Side-chain replacements in a nanobody designed against a Corallococcus DUF2019 protein

The target is a DUF2019 domain-containing protein from Corallococcus, or possibly one domain of it. The site spans several helices and their adjoining loops, with exposed aromatic and aliphatic side chains among polar and charged ones.

Target sequence: MTLEALVKQFADNVAAQTDAIFKPGADPDDRHGDLYIQAFKELRALGDSGREALASLFTHPRADVRVAAASFLLRYRTAEAKAILDEVAQRKGFFAFEAGQALKRWEEGTWALDPE

Starting nanobody (VHH): QVQLVESGGGMVQPGGSLRLSCAASGFTSDDALLSWVRRAPGKGPEWVSDIGAENDETWYADSVKGRFTISRDNAKNTLYLQMNSLKPEDTALYYCARFEFIGYKRYWHWGQGTQVTVSS

In silico complex, binder last:
């Protein structure tokens, strides 16, 4: 699968998972989570090229996609990822909550989205 | 399965108080955040407050800071929201939520919500 296809799989499934979250009672076995995590694992296996491709999502029009990409890149693109998360965390709504949680977990040392 | 059940909603006059409760069961991770989220009529979800499942760090939206207090009782697996000095704009369906990580995957669970109505 190409870098572009993996980045699209990541972004599209993050968006789909978010849409499912806003329907109370959403099933935690949502396959969208599995699919964007799998795309990230494949991008990570490609090293710096994969991570650079994922970083293209820092300018994505959806806040949930920007938050997810920044959250997964915190170890390798720390300053850029923190800037994205901080900007979203200052907004109202659920995405501000998600961005704030990623920053909190990073600062606490409990961040685990890219544990290697 | 994680289950979250809210209670304690109702109708109150402006300036009144309510205490919301959220009973939780079925969770398997201690790496979690507990939240209150509200949805006013015709609006999307609005984050209200959070507290860590294993620490006492709290956060409040500016619109409720100083008026609402989040707390939890881990022995009872219960999350609370004490709401004081209620205003008409606090009228909403209030959900509790549990956000957690299991492996690489984000999980969240919602209760069904409890209605708070603030009017004369």
């Amino acid at each position: 699968m190409t870098l572009e296809a993996l980045v699209k799989q990541f972004a599209d499934n993050v968006a789909a998972q978010t849409d499912a979250i806003f329907k109370p009672g959403a099933d935690p076995d949502d396959r969208h989570g599995d699919l964007y995590i799998q795309a990230f694992k494949e991008l990570r296996a490609l090293g710096d090229s994969g991570r650079e491709a994922l970083a293209s999502l820092f300018t994505h029009p959806r806040a949930d996609v920007r938050v997810a990409a920044a959250s997964f890149l915190l170890r390798y693109r720390t300053a850029e990822a923190k800037a994205i998360l901080d900007e979203v965390a200052q907004r109202k709504g659920f995405f501000a909550f998600e961005a704030g949680q990623a920053l909190k977990r990073w600062e606490e040392g409990t961040w685990a989205l890219d544990p290697e | 399965q994680v289950q979250l059940v809210e209670s304690g909603g109702g109708m109150v006059q402006p300036g009144g108080s309510l205490r919301l409760s959220c009973a939780a069961s079925g969770f398997t991770s201690d790496d979690a955040l507990l939240s209150w989220v509200r949805r006013a009529p015709g609006k999307g979800p609005e984050w209200v407050s959070d507290i860590g499942a294993e620490n006492d760090e709290t956060w409040y939206a500016d619109s409720v800071k100083g008026r609402f207090t989040i707390s939890r009782d881990n022995a009872k697996n219960t999350l609370y929201l004490q709401m004081n000095s209620l205003k008409p704009e606090d009228t909403a369906l209030y959900y509790c939520a549990r956000f957690e990580f299991i492996g690489y995957k984000r999980y969240w669970h919602w209760g069904q919500g409890t209605q708070v109505t603030v009017s004369s």

All structures and binding effects described here are computed, and none has been measured. Numbering runs sequentially along each chain and follows no antibody scheme. Each trial makes one replacement in the running best, initially the starting nanobody.

Trial 1 is Tyr107Phe in CDR3, where the tyrosine has no persistent contact with the target. Predicted binding is essentially unchanged, so the tyrosine stays. Phenylalanine finds no lasting partner either, suggesting that the hydroxyl matters little in this pose.

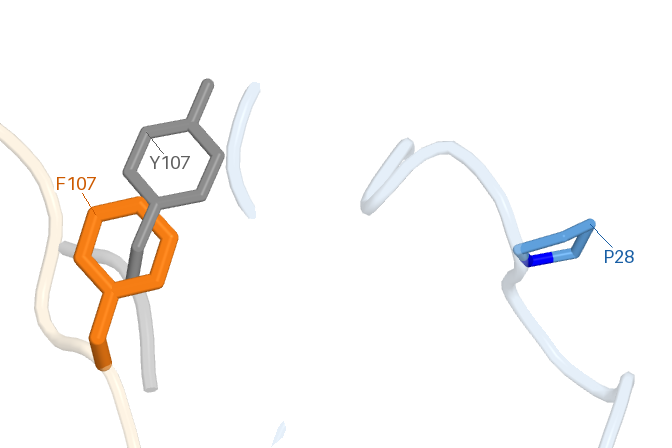
Tyr107Phe is shown near target Pro28, with the old side chain gray, the new one orange and the target blue. Each close-up shows one of several predicted models, with close polar atoms joined by dashes; a bond that most other predictions lack is treated as absent in the text.

Trial 2, Ser35Phe, enlarges a CDR1 residue that also lacks a steady partner. The result is a tie in silico, and serine is retained. The ring rests against target Phe94, so there appears to be room for it, though the contact brings no net benefit.

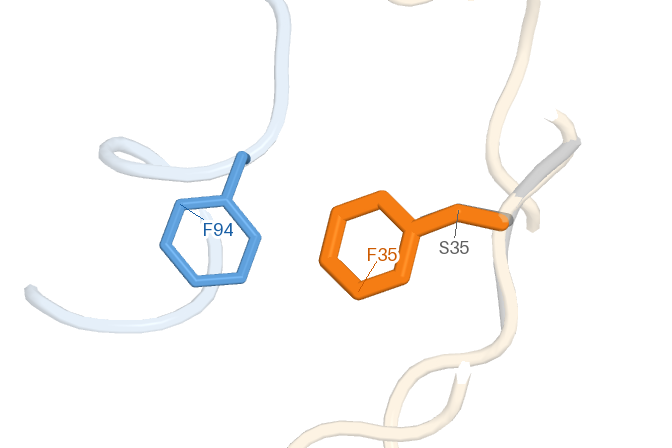
Ser35Phe is shown beside target Phe94, with the old binder superimposed on the new pose.

In trial 3, Trp108Leu replaces a CDR3 tryptophan lying against target Gln17 and Ile21. It gives a predicted gain and is carried forward. The pose shifts: leucine meets target Ile21 and Phe22, binder Asp31 hydrogen-bonds to target Gln101, and binder Phe101 reaches target Phe97, while some framework packing is lost. The smaller hydrophobic side chain probably lets the nanobody settle more favorably.

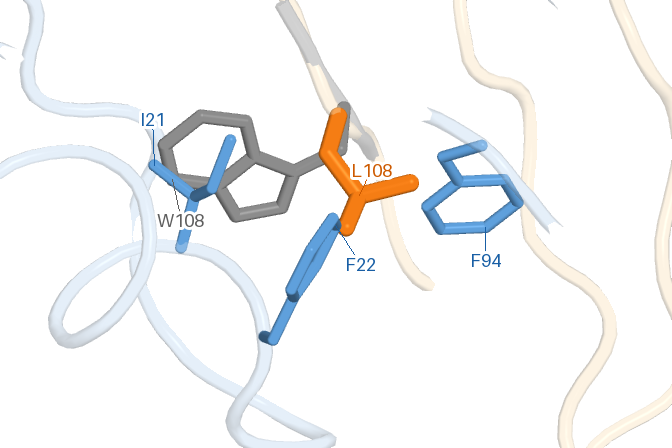
Trp108Leu is shown with target Ile21, Phe22 and Phe94, with the old binder overlaid on the new pose.

Trial 4, Asp50Arg, reverses the charge of a CDR2 residue that grazes target Gly93. It underperforms the running best in silico. No reliable pose emerges, so the cause is uncertain, but a long, charged arginine may fit poorly near target Phe94.

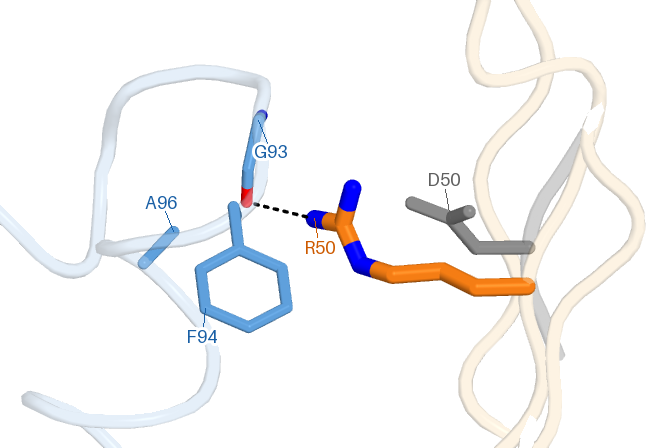
Asp50Arg is shown near target Gly93, Phe94 and Ala96.

Trial 5 is Ala32Tyr in CDR1, where alanine just brushes target Phe97. The predicted loss is large. The variant has no well-defined placement, perhaps because the ring crowds the interface or distorts its own loop.

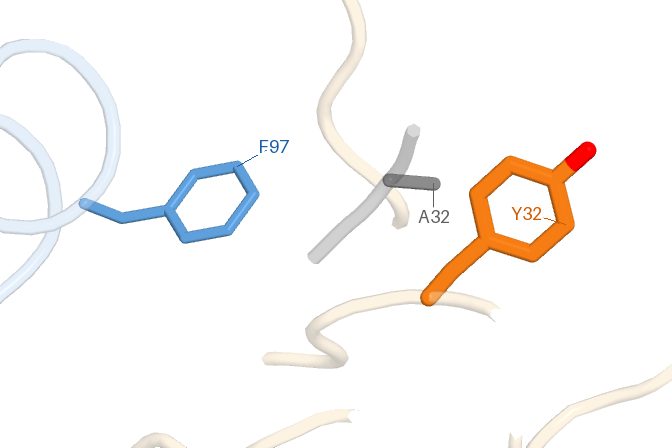
Ala32Tyr is shown beside target Phe97.

Trial 6, Leu108Asp, changes the leucine that sits against target Ile21 and Phe22. It is predicted to impair binding severely, and the complex cannot be modelled with confidence. A carboxylate here would likely shed water without finding a compensating partner on this hydrophobic patch.

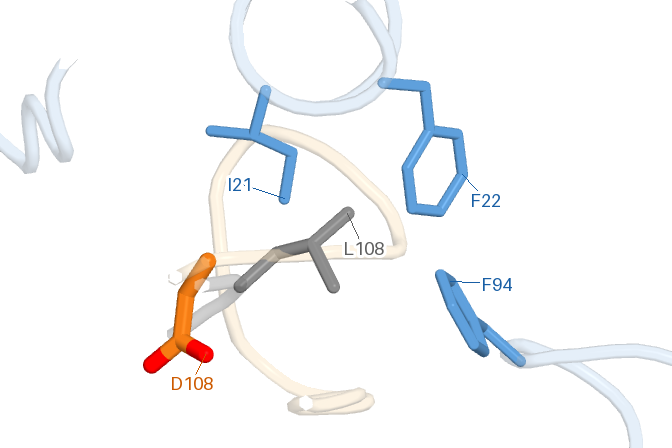
Leu108Asp is overlaid on the earlier pose, with target Ile21, Phe22 and Phe94.

Trial 7, Ala32Leu, returns to the alanine at the edge of target Phe97. This is a predicted loss, though milder than with tyrosine, and the pose is again uncertain. Both results suggest that binder position 32 has little spare room.

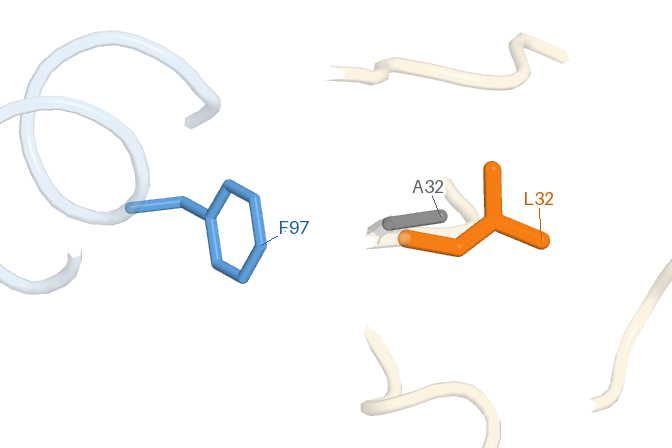
Ala32Leu is shown next to target Phe97.

In trial 8, Phe101Gly removes a CDR3 ring that contacts target Phe97 and Glu98. The variant underperforms by a wide margin in silico and has no dependable pose. Losing the whole side chain plausibly costs packing and loosens the loop.

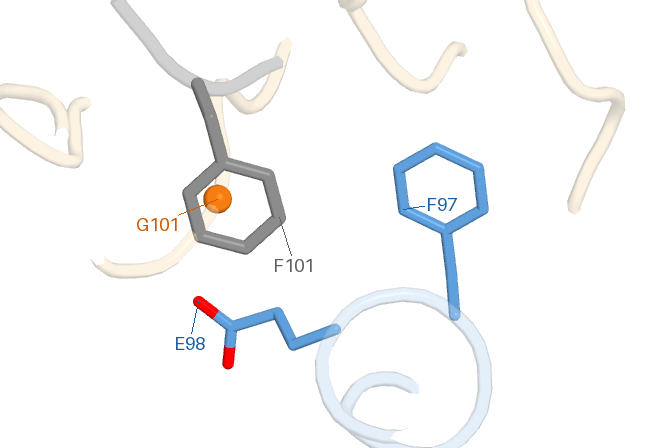
Phe101Gly is shown with target Phe97 and Glu98.

Trial 9 is Arg106Pro in CDR3. The arginine hydrogen-bonds to target Gln17 and the backbone of target Val14, and lies against target Glu98 in a salt bridge. A large predicted loss follows, with no convincing bound arrangement. Proline cannot supply those polar interactions and also restricts the backbone, and either effect could contribute.

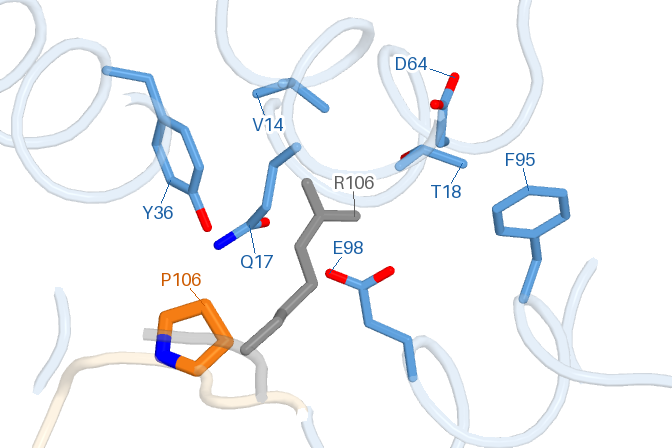
Arg106Pro is shown among target residues including Val14, Gln17 and Glu98.

Trial 10, Tyr104Val, shortens a CDR3 residue that touches target Ile37, Phe72 and Leu113 and hydrogen-bonds to that leucine's backbone. It is predicted to impair binding. Valine still reaches target Ile37 and Leu113 but loses the aromatic contact and the hydrogen bond, and its branching close to the backbone may not suit the loop.

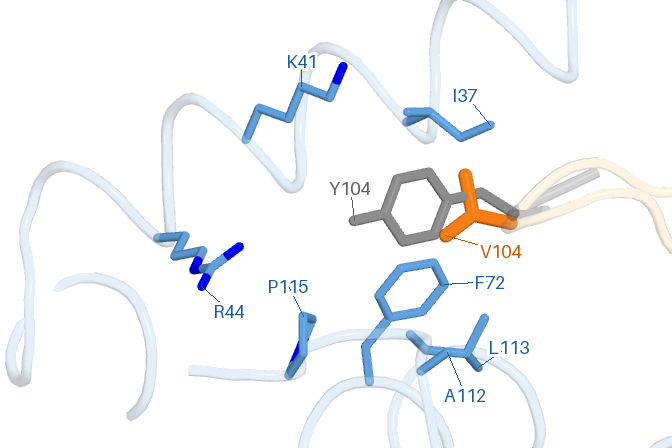
Tyr104Val is shown with target residues including Ile37, Phe72 and Leu113.

Trial 11 makes His109Phe, at a CDR3 position in light contact with target Pro28. The outcome is a predicted loss. The pose is unresolved, and so marginal an original contact does not explain why.

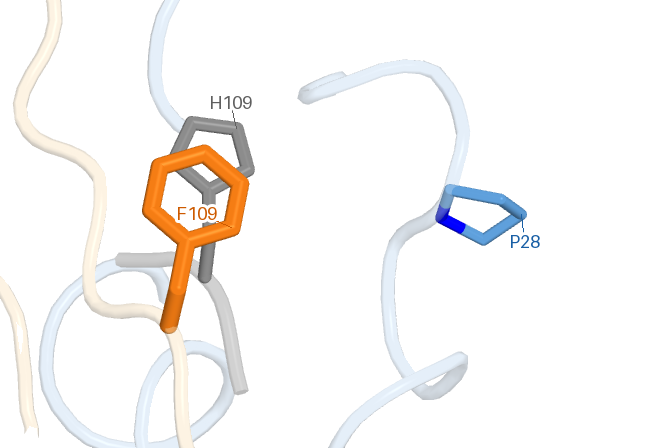
His109Phe is shown near target Pro28.

Trial 12, Leu33Tyr, alters a CDR1 leucine nestled against target Phe94 and Phe97. It underperforms heavily in silico, leaving no trustworthy pose. Aromatic neighbors do not guarantee a place for another ring, and tyrosine may be too long or too polar at its tip.

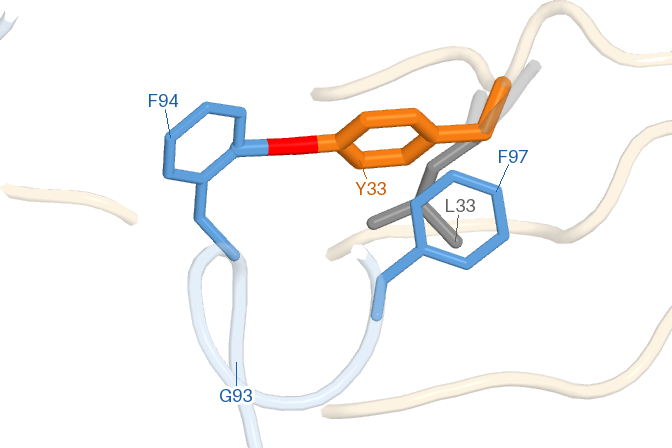
Leu33Tyr is shown with target Gly93, Phe94 and Phe97.

Trial 13, Phe101Val, revisits the ring lying against target Phe97 and Glu98. It is predicted to improve binding and joins Leu108 in the running best. Valine keeps the contact with target Glu98, and its backbone hydrogen-bonds to target Arg105. Binder Asp31 meanwhile moves its salt bridge from target Arg105 to target Lys104. Given the glycine result, a compact side chain seems to preserve useful packing while letting the backbone approach.

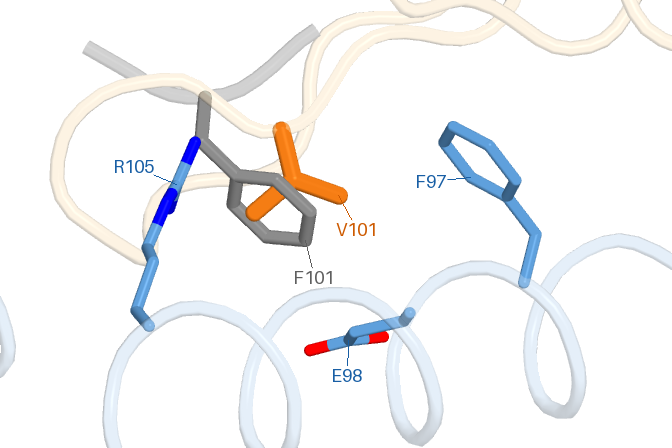
Phe101Val is shown with target Phe97, Glu98 and Arg105.

Trial 14 is Ser35Glu, at a serine that now touches target Phe94. The predicted loss is large, and the nanobody cannot be placed reliably. Since phenylalanine is tolerated here in the starting design, charge beside the target's aromatic patch is a likelier problem than size.

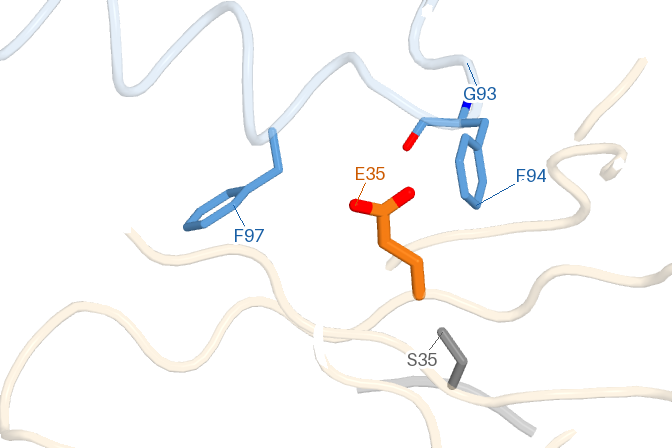
Ser35Glu is shown near target Gly93, Phe94 and Phe97.

In trial 15, Tyr104Gly removes a side chain that at this stage rests on target Leu113. The variant far outperforms the running best in silico and takes its place. The glycine backbone hydrogen-bonds to target Tyr36, binder Phe99 gains contact with target Phe22, and binder Lys105 meets target Gly33, although binder Asp31 loses its salt bridge to target Lys104. Shrinking to valine does not help, so glycine's particular backbone freedom may be what lets CDR3 fit better.

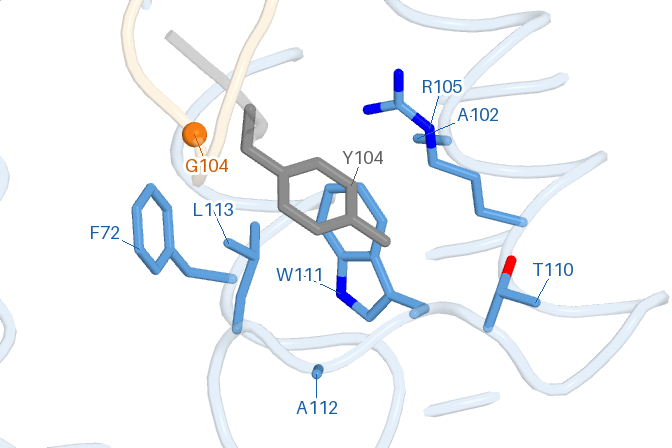
Tyr104Gly is shown with target residues including Phe72, Trp111 and Leu113.

Trial 16, Gly104Trp, puts a large ring on the residue whose backbone bonds to target Tyr36. It brings a predicted loss, so glycine stays. Tryptophan keeps the hydrogen bond and adds packing against target Ile37, Lys41, Phe72 and Leu113. The contacts alone do not explain the loss, which may again reflect reduced backbone freedom.

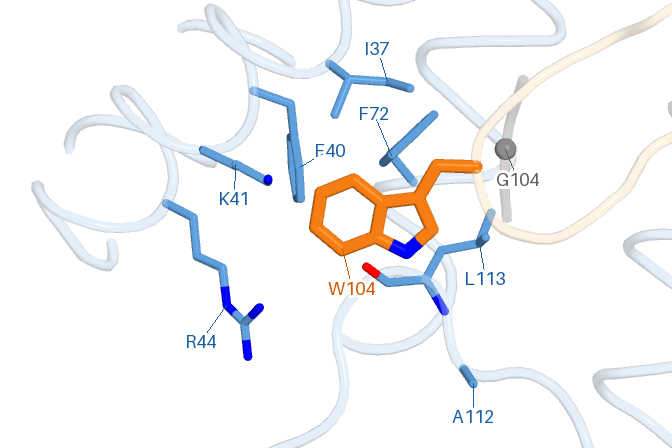
Gly104Trp is shown with target residues including Ile37, Lys41, Phe72 and Leu113.

The best design overall is Trp108Leu + Phe101Val + Tyr104Gly, with a confidently modelled interface and a large predicted gain over the start.

Final sequence: QVQLVESGGGMVQPGGSLRLSCAASGFTSDDALLSWVRRAPGKGPEWVSDIGAENDETWYADSVKGRFTISRDNAKNTLYLQMNSLKPEDTALYYCARFEVIGGKRYLHWGQGTQVTVSS

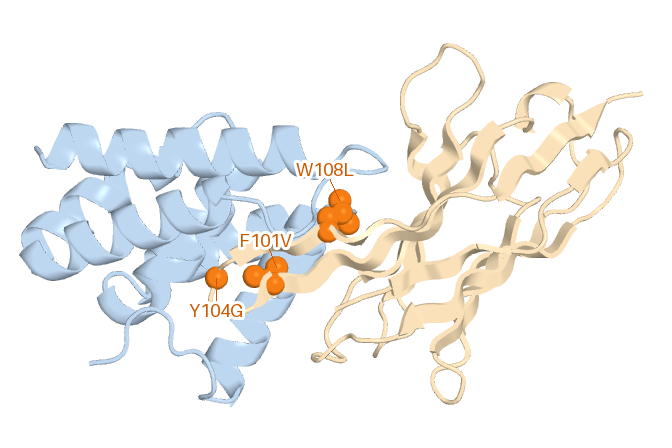
The final complex is shown with the target pale blue, the binder pale orange and the side chains that differ from the start as orange spheres.

Against this target, the predictions favor moderately sized hydrophobic side chains on the exposed nonpolar patches: binder Leu108 against target Ile21, Phe22 and Phe94, and binder Leu33 against target Phe94 and Phe97. Binder Phe99, Trp47 and Trp110 extend that surface in the model, though no trial tests them.

They also favor a close-fitting CDR3 with polar anchors. In the binder, that means a compact valine at 101, glycine at 104, and arginine at 106 to reach target Gln17, Thr18 and Glu98. Binder Lys105, also untested, adds salt bridges to target Asp29 and Asp34.

The binder changes they disfavor are negative charge at 35 or 108, extra bulk at 32 or 33, glycine at 101, valine or tryptophan at 104, and proline at 106. Binder Asp50 and His109 are each preferred to the one alternative tried. Throughout, how well a residue suits its loop and surroundings appears to matter more to predicted binding than how much of the target it touches.